The binder covered a mostly helical surface, bordered by loops, on a dual specificity phosphatase from Pandoravirus. It was a 66-residue minibinder that faced this surface with three strands and two helices.

Target sequence: MSSDNRGINNDVDPRNHASRIYPGLHLGSVDALKALARASPADQAGWCVVTLLSHQEKQGVPLPRYVDAHLLFVLDDVPSTDLSKHFEQCHAFIESAMARGKRVLVHCLAGISRSPTIVCAHLMLKCGMNAIGALDTVRRARPFVDPNPAFCCQLMALSLALASPSLPRGIYHRTGPAA

Starting binder: MKKLEELYDKDGKATITAYYDEETGKPKVDLKYDEDQNKESKESFRAVFKNNPSLLKKIDPSSLED

Predicted starting complex, target first:
């Protein structure tokens, strides 16, 4: 199996540590970060990274020193964690990286809860998706994604704020994925 | 009450249903988690509006608690 730092094709394969959400945006585990950190400076160049790890999880993790930018959050995958205060900052980071032609890795420990929540919020802000549309998009690329209950509520709250009565009705009438 | 959106876990079980109460003009959510998870999740729900003012575009967070 070839090593592919842009891989989307083996989401159910334990050796594929990142899933491509859309061209240039990747969602993954800490093992994707480690693989990037072991790559040559030239191969790290052109990447921007968002890291979401607890203090304990961060210990001993090699950081990719030659990536173009690295936004690192020390936080836990627990219901008391407030990811929503980072939604706008992470969205702006991803947008800036994309505008400069860079690739983005958004990761946490397993790529199941923290980092998928950030990617969902980004999709909602960028594309006008509601929360279920964003979560379906992410699950299509990485099927085992399952944000914790509080993160799901944070996504729902964002979805409702974006779908206030002043928003276009067309968004509401598309409650499922478009064919 | 008009259903707006429903989230599901990875196994397809409904977890959060959002609906619009046309009488109050406010959205409401039904949380299908256990009691302790619901308490923490409701606080997280409110935090979105308090901690992301540029994303909320002047929506008063208190208007979404009912």
């Amino acid at each position: 199996m070839s090593s592919d730092n842009r891989g989307i094709n083996n989401d159910v394969d334990p050796r594929n540590h990142a899933s491509r959400i859309y061209p240039g945006l990747h969602l993954g585990s800490v093992d994707a970060l480690k693989a990037l950190a072991r790559a040559s400076p030239a191969d790290q160049a052109g990447w921007c990274v968002v890291t979401l790890l607890s203090h304990q999880e961060k210990q001993g993790v090699p950081l990719p020193r030659y990536v173009d930018a690295h936004l690192l959050f020390v936080l836990d995958d627990v219901p008391s964690t407030d990811l929503s205060k980072h939604f706008e900052q992470c969205h702006a980071f991803i947008e800036s990286a994309m505008a400069r032609g860079k690739r983005v890795l958004v990761h946490c420990l397993a790529g199941i809860s923290r980092s998928p929540t950030i990617v969902c919020a980004h999709l909602m802000l960028k594309c006008g998706m509601n929360a279920i549309g964003a979560l379906d998009t992410v699950r299509r690329a990485r099927p085992f994604v399952d944000p914790n209950p509080a993160f799901c509520c944070q996504l729902m709250a964002l979805s409702l704020a974006l779908a206030s009565p002043s928003l276009p009705r067309g968004i509401y009438h598309r409650t499922g994925p478009a064919a | 009450m008009k259903k707006l959106e429903e989230l599901y876990d990875k196994d397809g079980k409904a977890t959060i249903t959002a609906y619009y109460d046309e009488e109050t003009g406010k959205p409401k959510v039904d949380l299908k988690y256990d009691e302790d998870q619901n308490k923490e999740s409701k606080e997280s729900f409110r935090a979105v509006f308090k901690n992301n003012p540029s994303l909320l575009k002047k929506i008063d967070p208190s208007s979404l608690e009912d």

All structures and binding outcomes here came from computation, not experiment. Each candidate carried substitutions in the binder and was compared with the baseline, the best design up to that point.

The first candidate, E6Q with F45L, was a better predicted binder. Position 6 only grazed target Ile132, before and after. In the first helix, Phe45 had rested against target Cys153, Ala157 and Leu160, whereas the smaller leucine kept only Cys153. Binder Asn51 also lost its contacts with target Asp82 and Lys85. These losses did not explain the gain, but both substitutions entered the baseline.

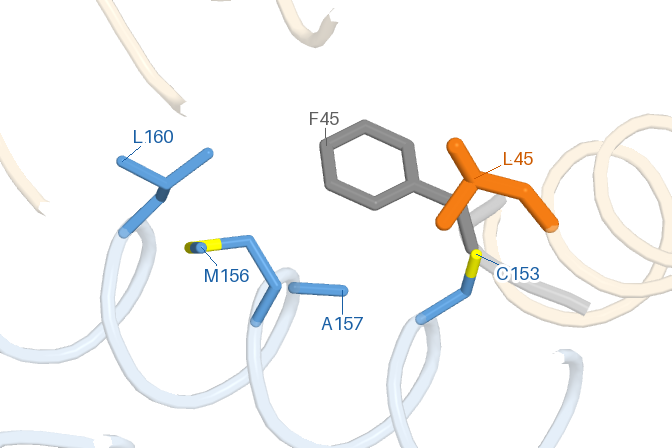
F45L is shown with target Cys153, Met156, Ala157 and Leu160, with the old side chain gray, the new one orange and the target residues blue. These views use one predicted model apiece and draw its polar contacts as dashes; the text counts only contacts that most of the models share.

Y33F with L55I ranked worse. The ring at loop position 33 stayed against target Pro149 without its hydroxyl. In the second helix, Leu55 had packed against target Ala161, which isoleucine hardly reached, although binder Ile59 gained contact with target Leu160. Either the missing hydroxyl or the altered branching could have been responsible.

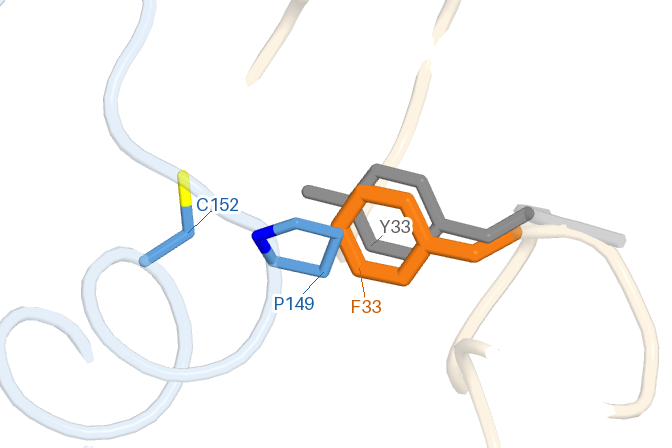
Y33F is shown beside target Pro149 and Cys152.

With Q37F and S44F, both in the first helix, predicted affinity was far lower. Gln37 had lain against target Pro149, while Ser44 had touched target Ala150 and hydrogen-bonded to Gln154 and the Pro79 backbone. The candidate could not be placed reliably. Phenylalanine cannot supply those bonds and may have crowded the serine's site, but neither substitution was tested alone.

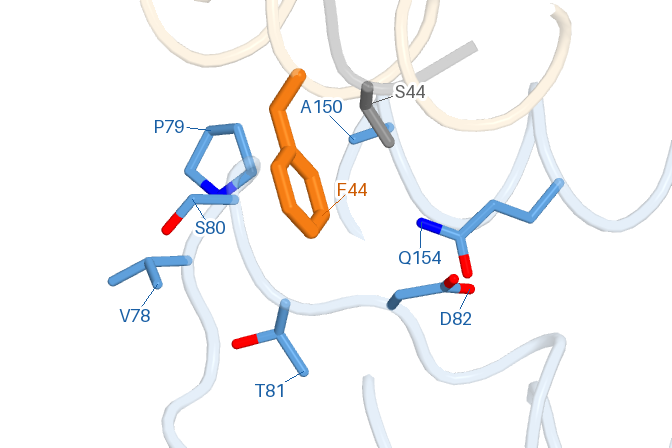
S44F is overlaid on the baseline pose near target Pro79, Ala150 and Gln154.

E5L with K58L made the modelled interaction much weaker, leaving no dependable pose. In the first strand, Glu5 had packed against target Asn130, Ala131, Ile132 and Met156, with hydrogen bonds to Ser159 and the backbone of Ala131 and Ile132. Lys58 had merely brushed target Leu167, so losing the glutamate's hydrogen-bonding carboxylate seemed the likelier cause.

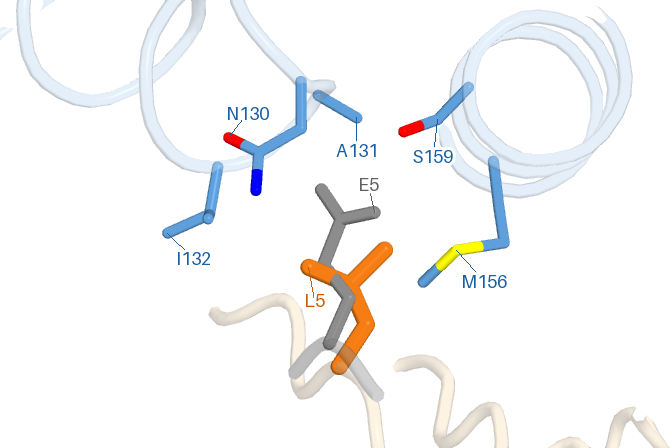
E5L is overlaid on the baseline pose among target Asn130, Ala131, Ile132, Met156 and Ser159.

The pairing of K10Q and L55M was computed to be unfavorable. Loop residue 10 still touched target Asp146 but lost its backbone hydrogen bond to it, suggesting a shift in the loop. Methionine at position 55 contacted target Ala157 in place of Ala161. The two effects could not be separated.

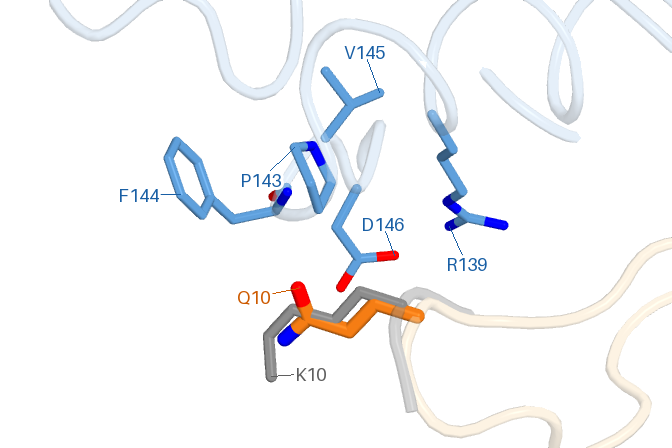
K10Q is shown with target Arg139 and the loop from Pro143 to Asp146.

E5M with Y33F gave a far poorer predicted binder, with no credible placement on the target. Methionine is about as long as glutamate but cannot reproduce its hydrogen bonds. The substitution at Tyr33, which had rested on target Pro149, left this candidate with a second possible cause.

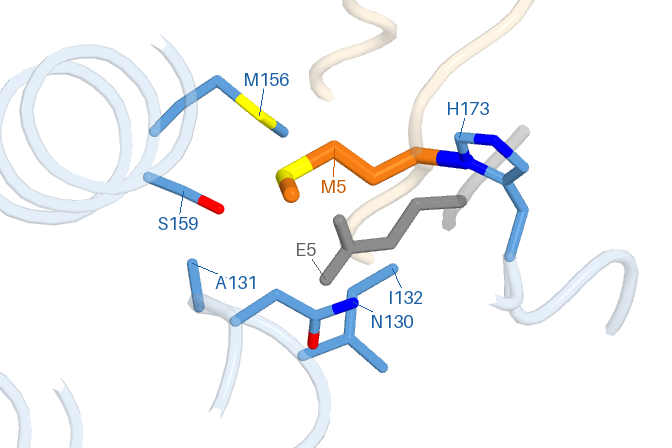
E5M is shown with target Ala131, Ile132, Met156, Ser159 and His173.

L31V, in the third strand, lowered predicted affinity. Leucine had packed against target Cys153, whereas valine, one carbon shorter, scarcely reached it. Both are hydrophobic, so reach was probably what mattered.

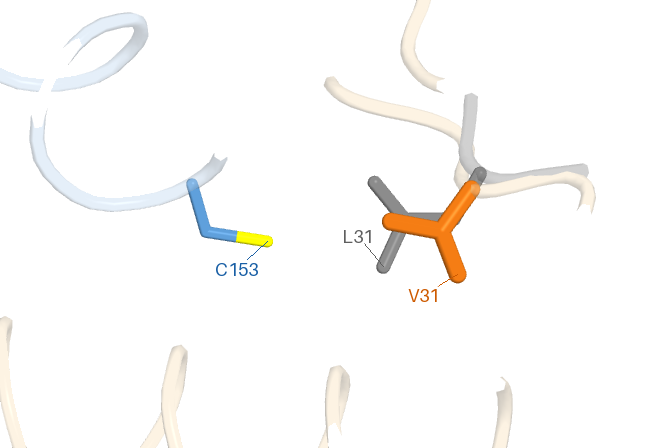
L31V is shown opposite target Cys153.

E5M alone ranked far worse, and its binding position was uncertain. This isolated position 5: replacing the glutamate was enough, without Y33F. Backbone amides and a serine hydroxyl are natural partners for a carboxylate, and a nonpolar chain presumably left those target groups unsatisfied.

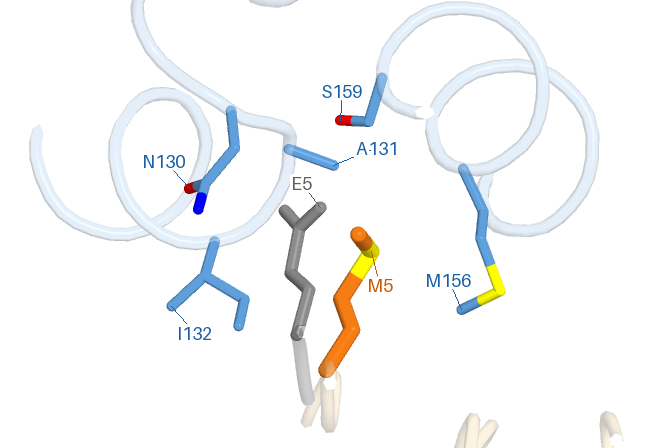
E5M is shown among target Asn130, Ala131, Ile132, Met156 and Ser159.

When V29I and D30E were made in the third strand, the modelled interaction became much stronger. Valine had only skimmed target Met156 and Leu160, and isoleucine, with one more carbon, packed against both. Position 30 made no lasting target contact in either form. Elsewhere, binder Ser41 gained a hydrogen bond to the target Ala150 backbone, and binder Ile59 met target Ala157 and Leu160. Better filling of this hydrophobic patch was a plausible reason, though V29I was never tested alone. Both substitutions joined the baseline.

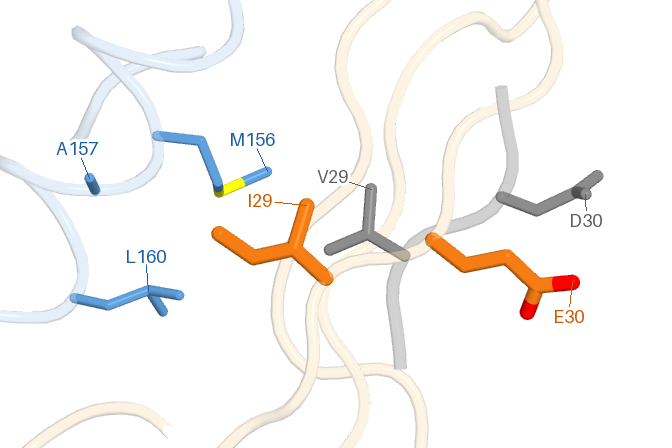
V29I and D30E are shown with target Met156, Ala157 and Leu160.

L4Q was computed to be highly unfavorable, and no trustworthy pose emerged. Leu4, in the first strand, had rested on target Pro168. A polar amide probably suited that nonpolar ring less well, although an effect on the binder's own fold was also possible.

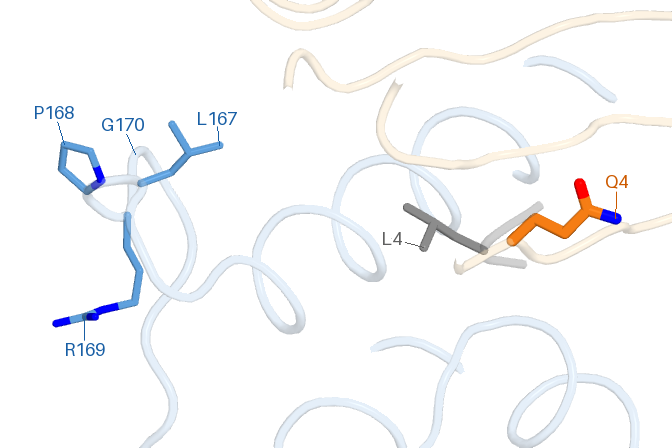
L4Q is shown beside target Leu167, Pro168, Arg169 and Gly170.

I16M with Y20F, both in the second strand, ranked far worse. Methionine kept isoleucine's contacts with target Cys152, Cys153 and Met156, and position 20 went from no steady contact to grazing target Leu167. Some contacts appeared elsewhere, but binder Gln37 left target Pro149, and binder Ser41 and Lys58 lost hydrogen bonds to the target backbone. The binder may have shifted, as the local contacts did not explain so large a drop.

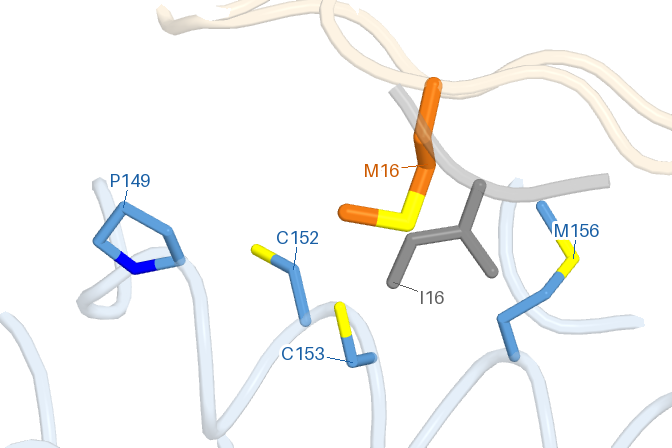
I16M is shown with target Pro149, Cys152, Cys153 and Met156.

Predicted affinity was much lower with I16Y, which could not be positioned with confidence. Ile16 had sat against target Cys152, Cys153 and Met156, where a large ring with a polar tip was probably hard to accommodate.

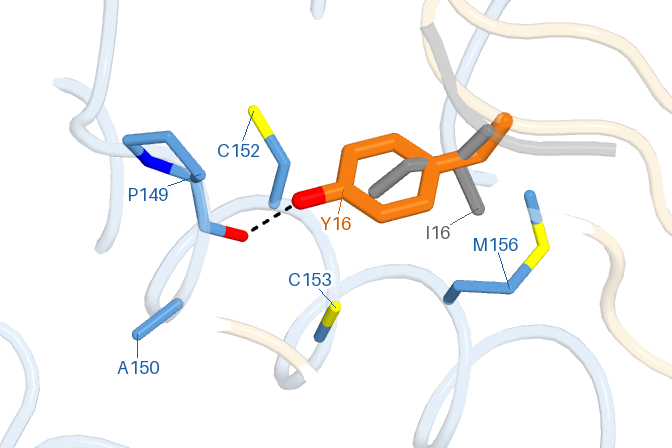
I16Y is shown near target Pro149, Ala150, Cys152, Cys153 and Met156.

The candidate carrying G25M and V48H was a much poorer predicted binder. Position 25 had no stable target contact before or after. In the first helix, Val48 had packed against target Gln154, while histidine instead hydrogen-bonded to target Ser84. Binder Ser41, Lys58 and Ile59 lost contacts, although Leu55 gained one. Disturbed packing or the loss of a flexible glycine may have outweighed the new bond.

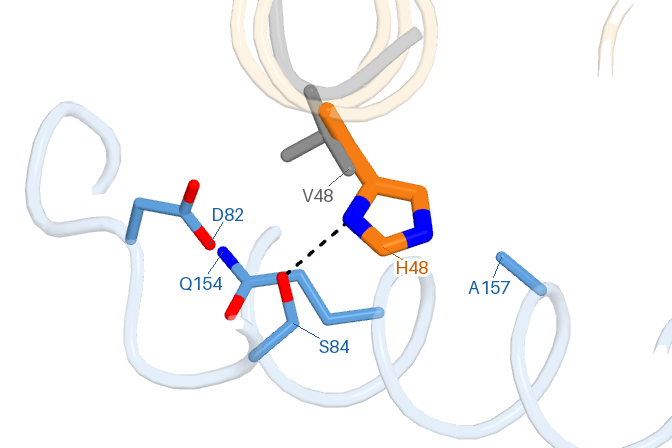
V48H is shown with target Asp82, Ser84, Gln154 and Ala157.

E5F with S44L greatly weakened the modelled interaction and left the pose unresolved. Both put hydrophobic bulk in place of hydrogen-bonding groups, those of Glu5 around target Ala131 and of Ser44 at the target Pro79 backbone. The result matched the other replacements of Glu5, so it said little about S44L itself.

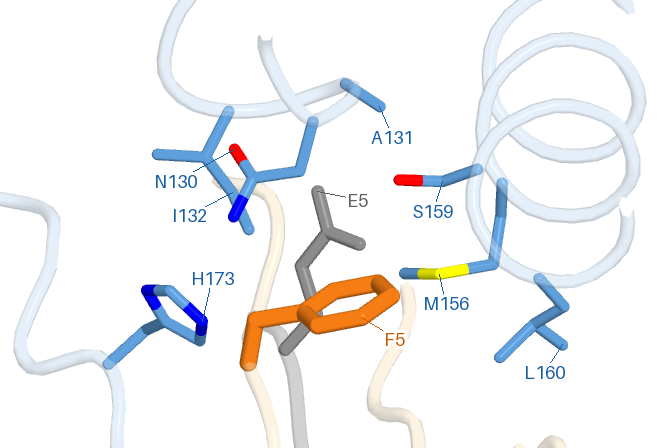
E5F is shown with target Ala131, Ile132, Met156, Ser159 and Leu160.

K10G with Q37K ranked far worse, with no reliable bound arrangement. Lys10 had engaged target Asp146, and Gln37 had touched target Pro149. Glycine may have loosened the loop that carried the backbone hydrogen bond to Asp146, but the new charge at position 37 could also have contributed.

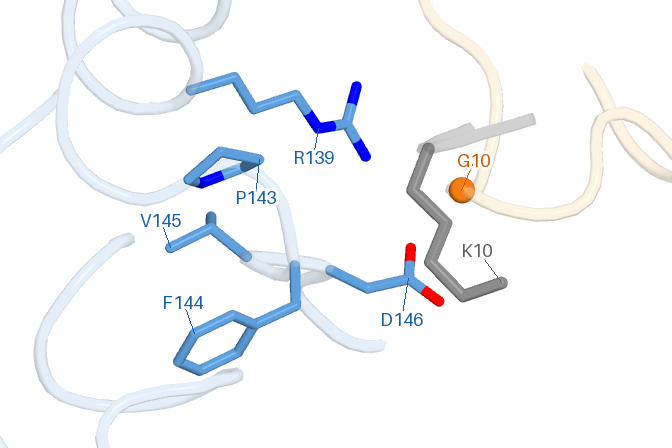
K10G is shown with target Arg139 and the loop from Pro143 to Asp146.

P27I, in the third strand, raised predicted affinity and was carried forward. Both residues packed against target Leu160. Binder Ser44, Phe49 and Leu55 gained contacts with target Ala150, Ala157 and Leu160, respectively, while binder Ala18, Ile29 and Leu31 lost theirs with Leu160, Met156 and Cys153. Isoleucine generally suits a strand better than proline and may have let the binder settle differently.

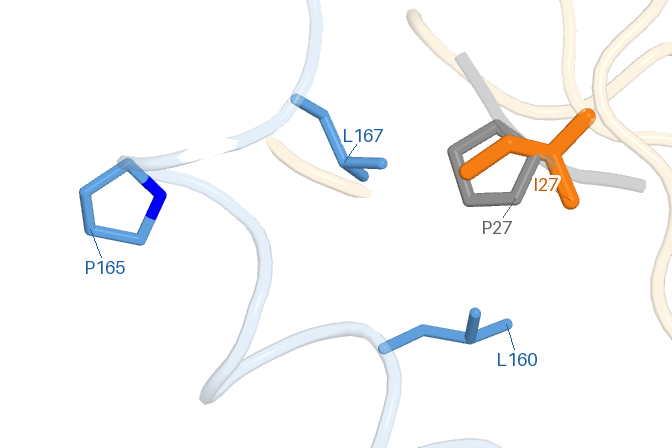
P27I is shown with target Leu160, Pro165 and Leu167.

The best design overall combined E6Q, P27I, V29I, D30E and F45L. It ranked far better than the start, and its interface was predicted with confidence.

Final binder: MKKLEQLYDKDGKATITAYYDEETGKIKIELKYDEDQNKESKESLRAVFKNNPSLLKKIDPSSLED

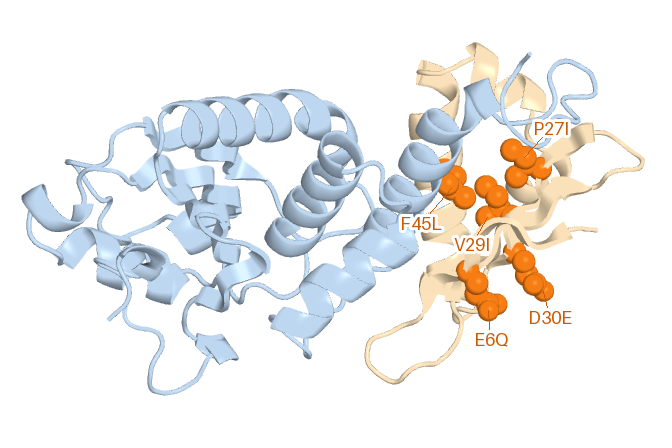
The final complex is shown with the target pale blue, the binder pale orange and the side chains that differ from the start as orange spheres.

Against this target, the predictions favored a hydrophobic center with polar anchors around it. Binder Leu7, Ile16, Ala18 and Leu45 covered the patch formed by target Cys152, Cys153 and Met156, while binder Ile27, Phe49 and Leu55 covered target Ala157, Leu160 and Ala161. Shape appeared to matter: the preferred binder had isoleucine at 16, 27 and 29 (the last tested only alongside Glu30) and leucine at 4 and 31.

The clearest polar preference was for glutamate at binder position 5, bonded to target Ser159 and the backbone of Ala131 and Ile132. The best model also kept backbone hydrogen bonds from binder Tyr8 and Lys10 to target Arg139 and Asp146, and a small polar Ser44 beside target Gln154. The predictions argued against nonpolar residues at 5, glutamine at 4, tyrosine at 16 and valine at 31. Bulk at 44, histidine at 48 and replacements of Lys10 also looked worth avoiding, although that evidence came only from paired substitutions.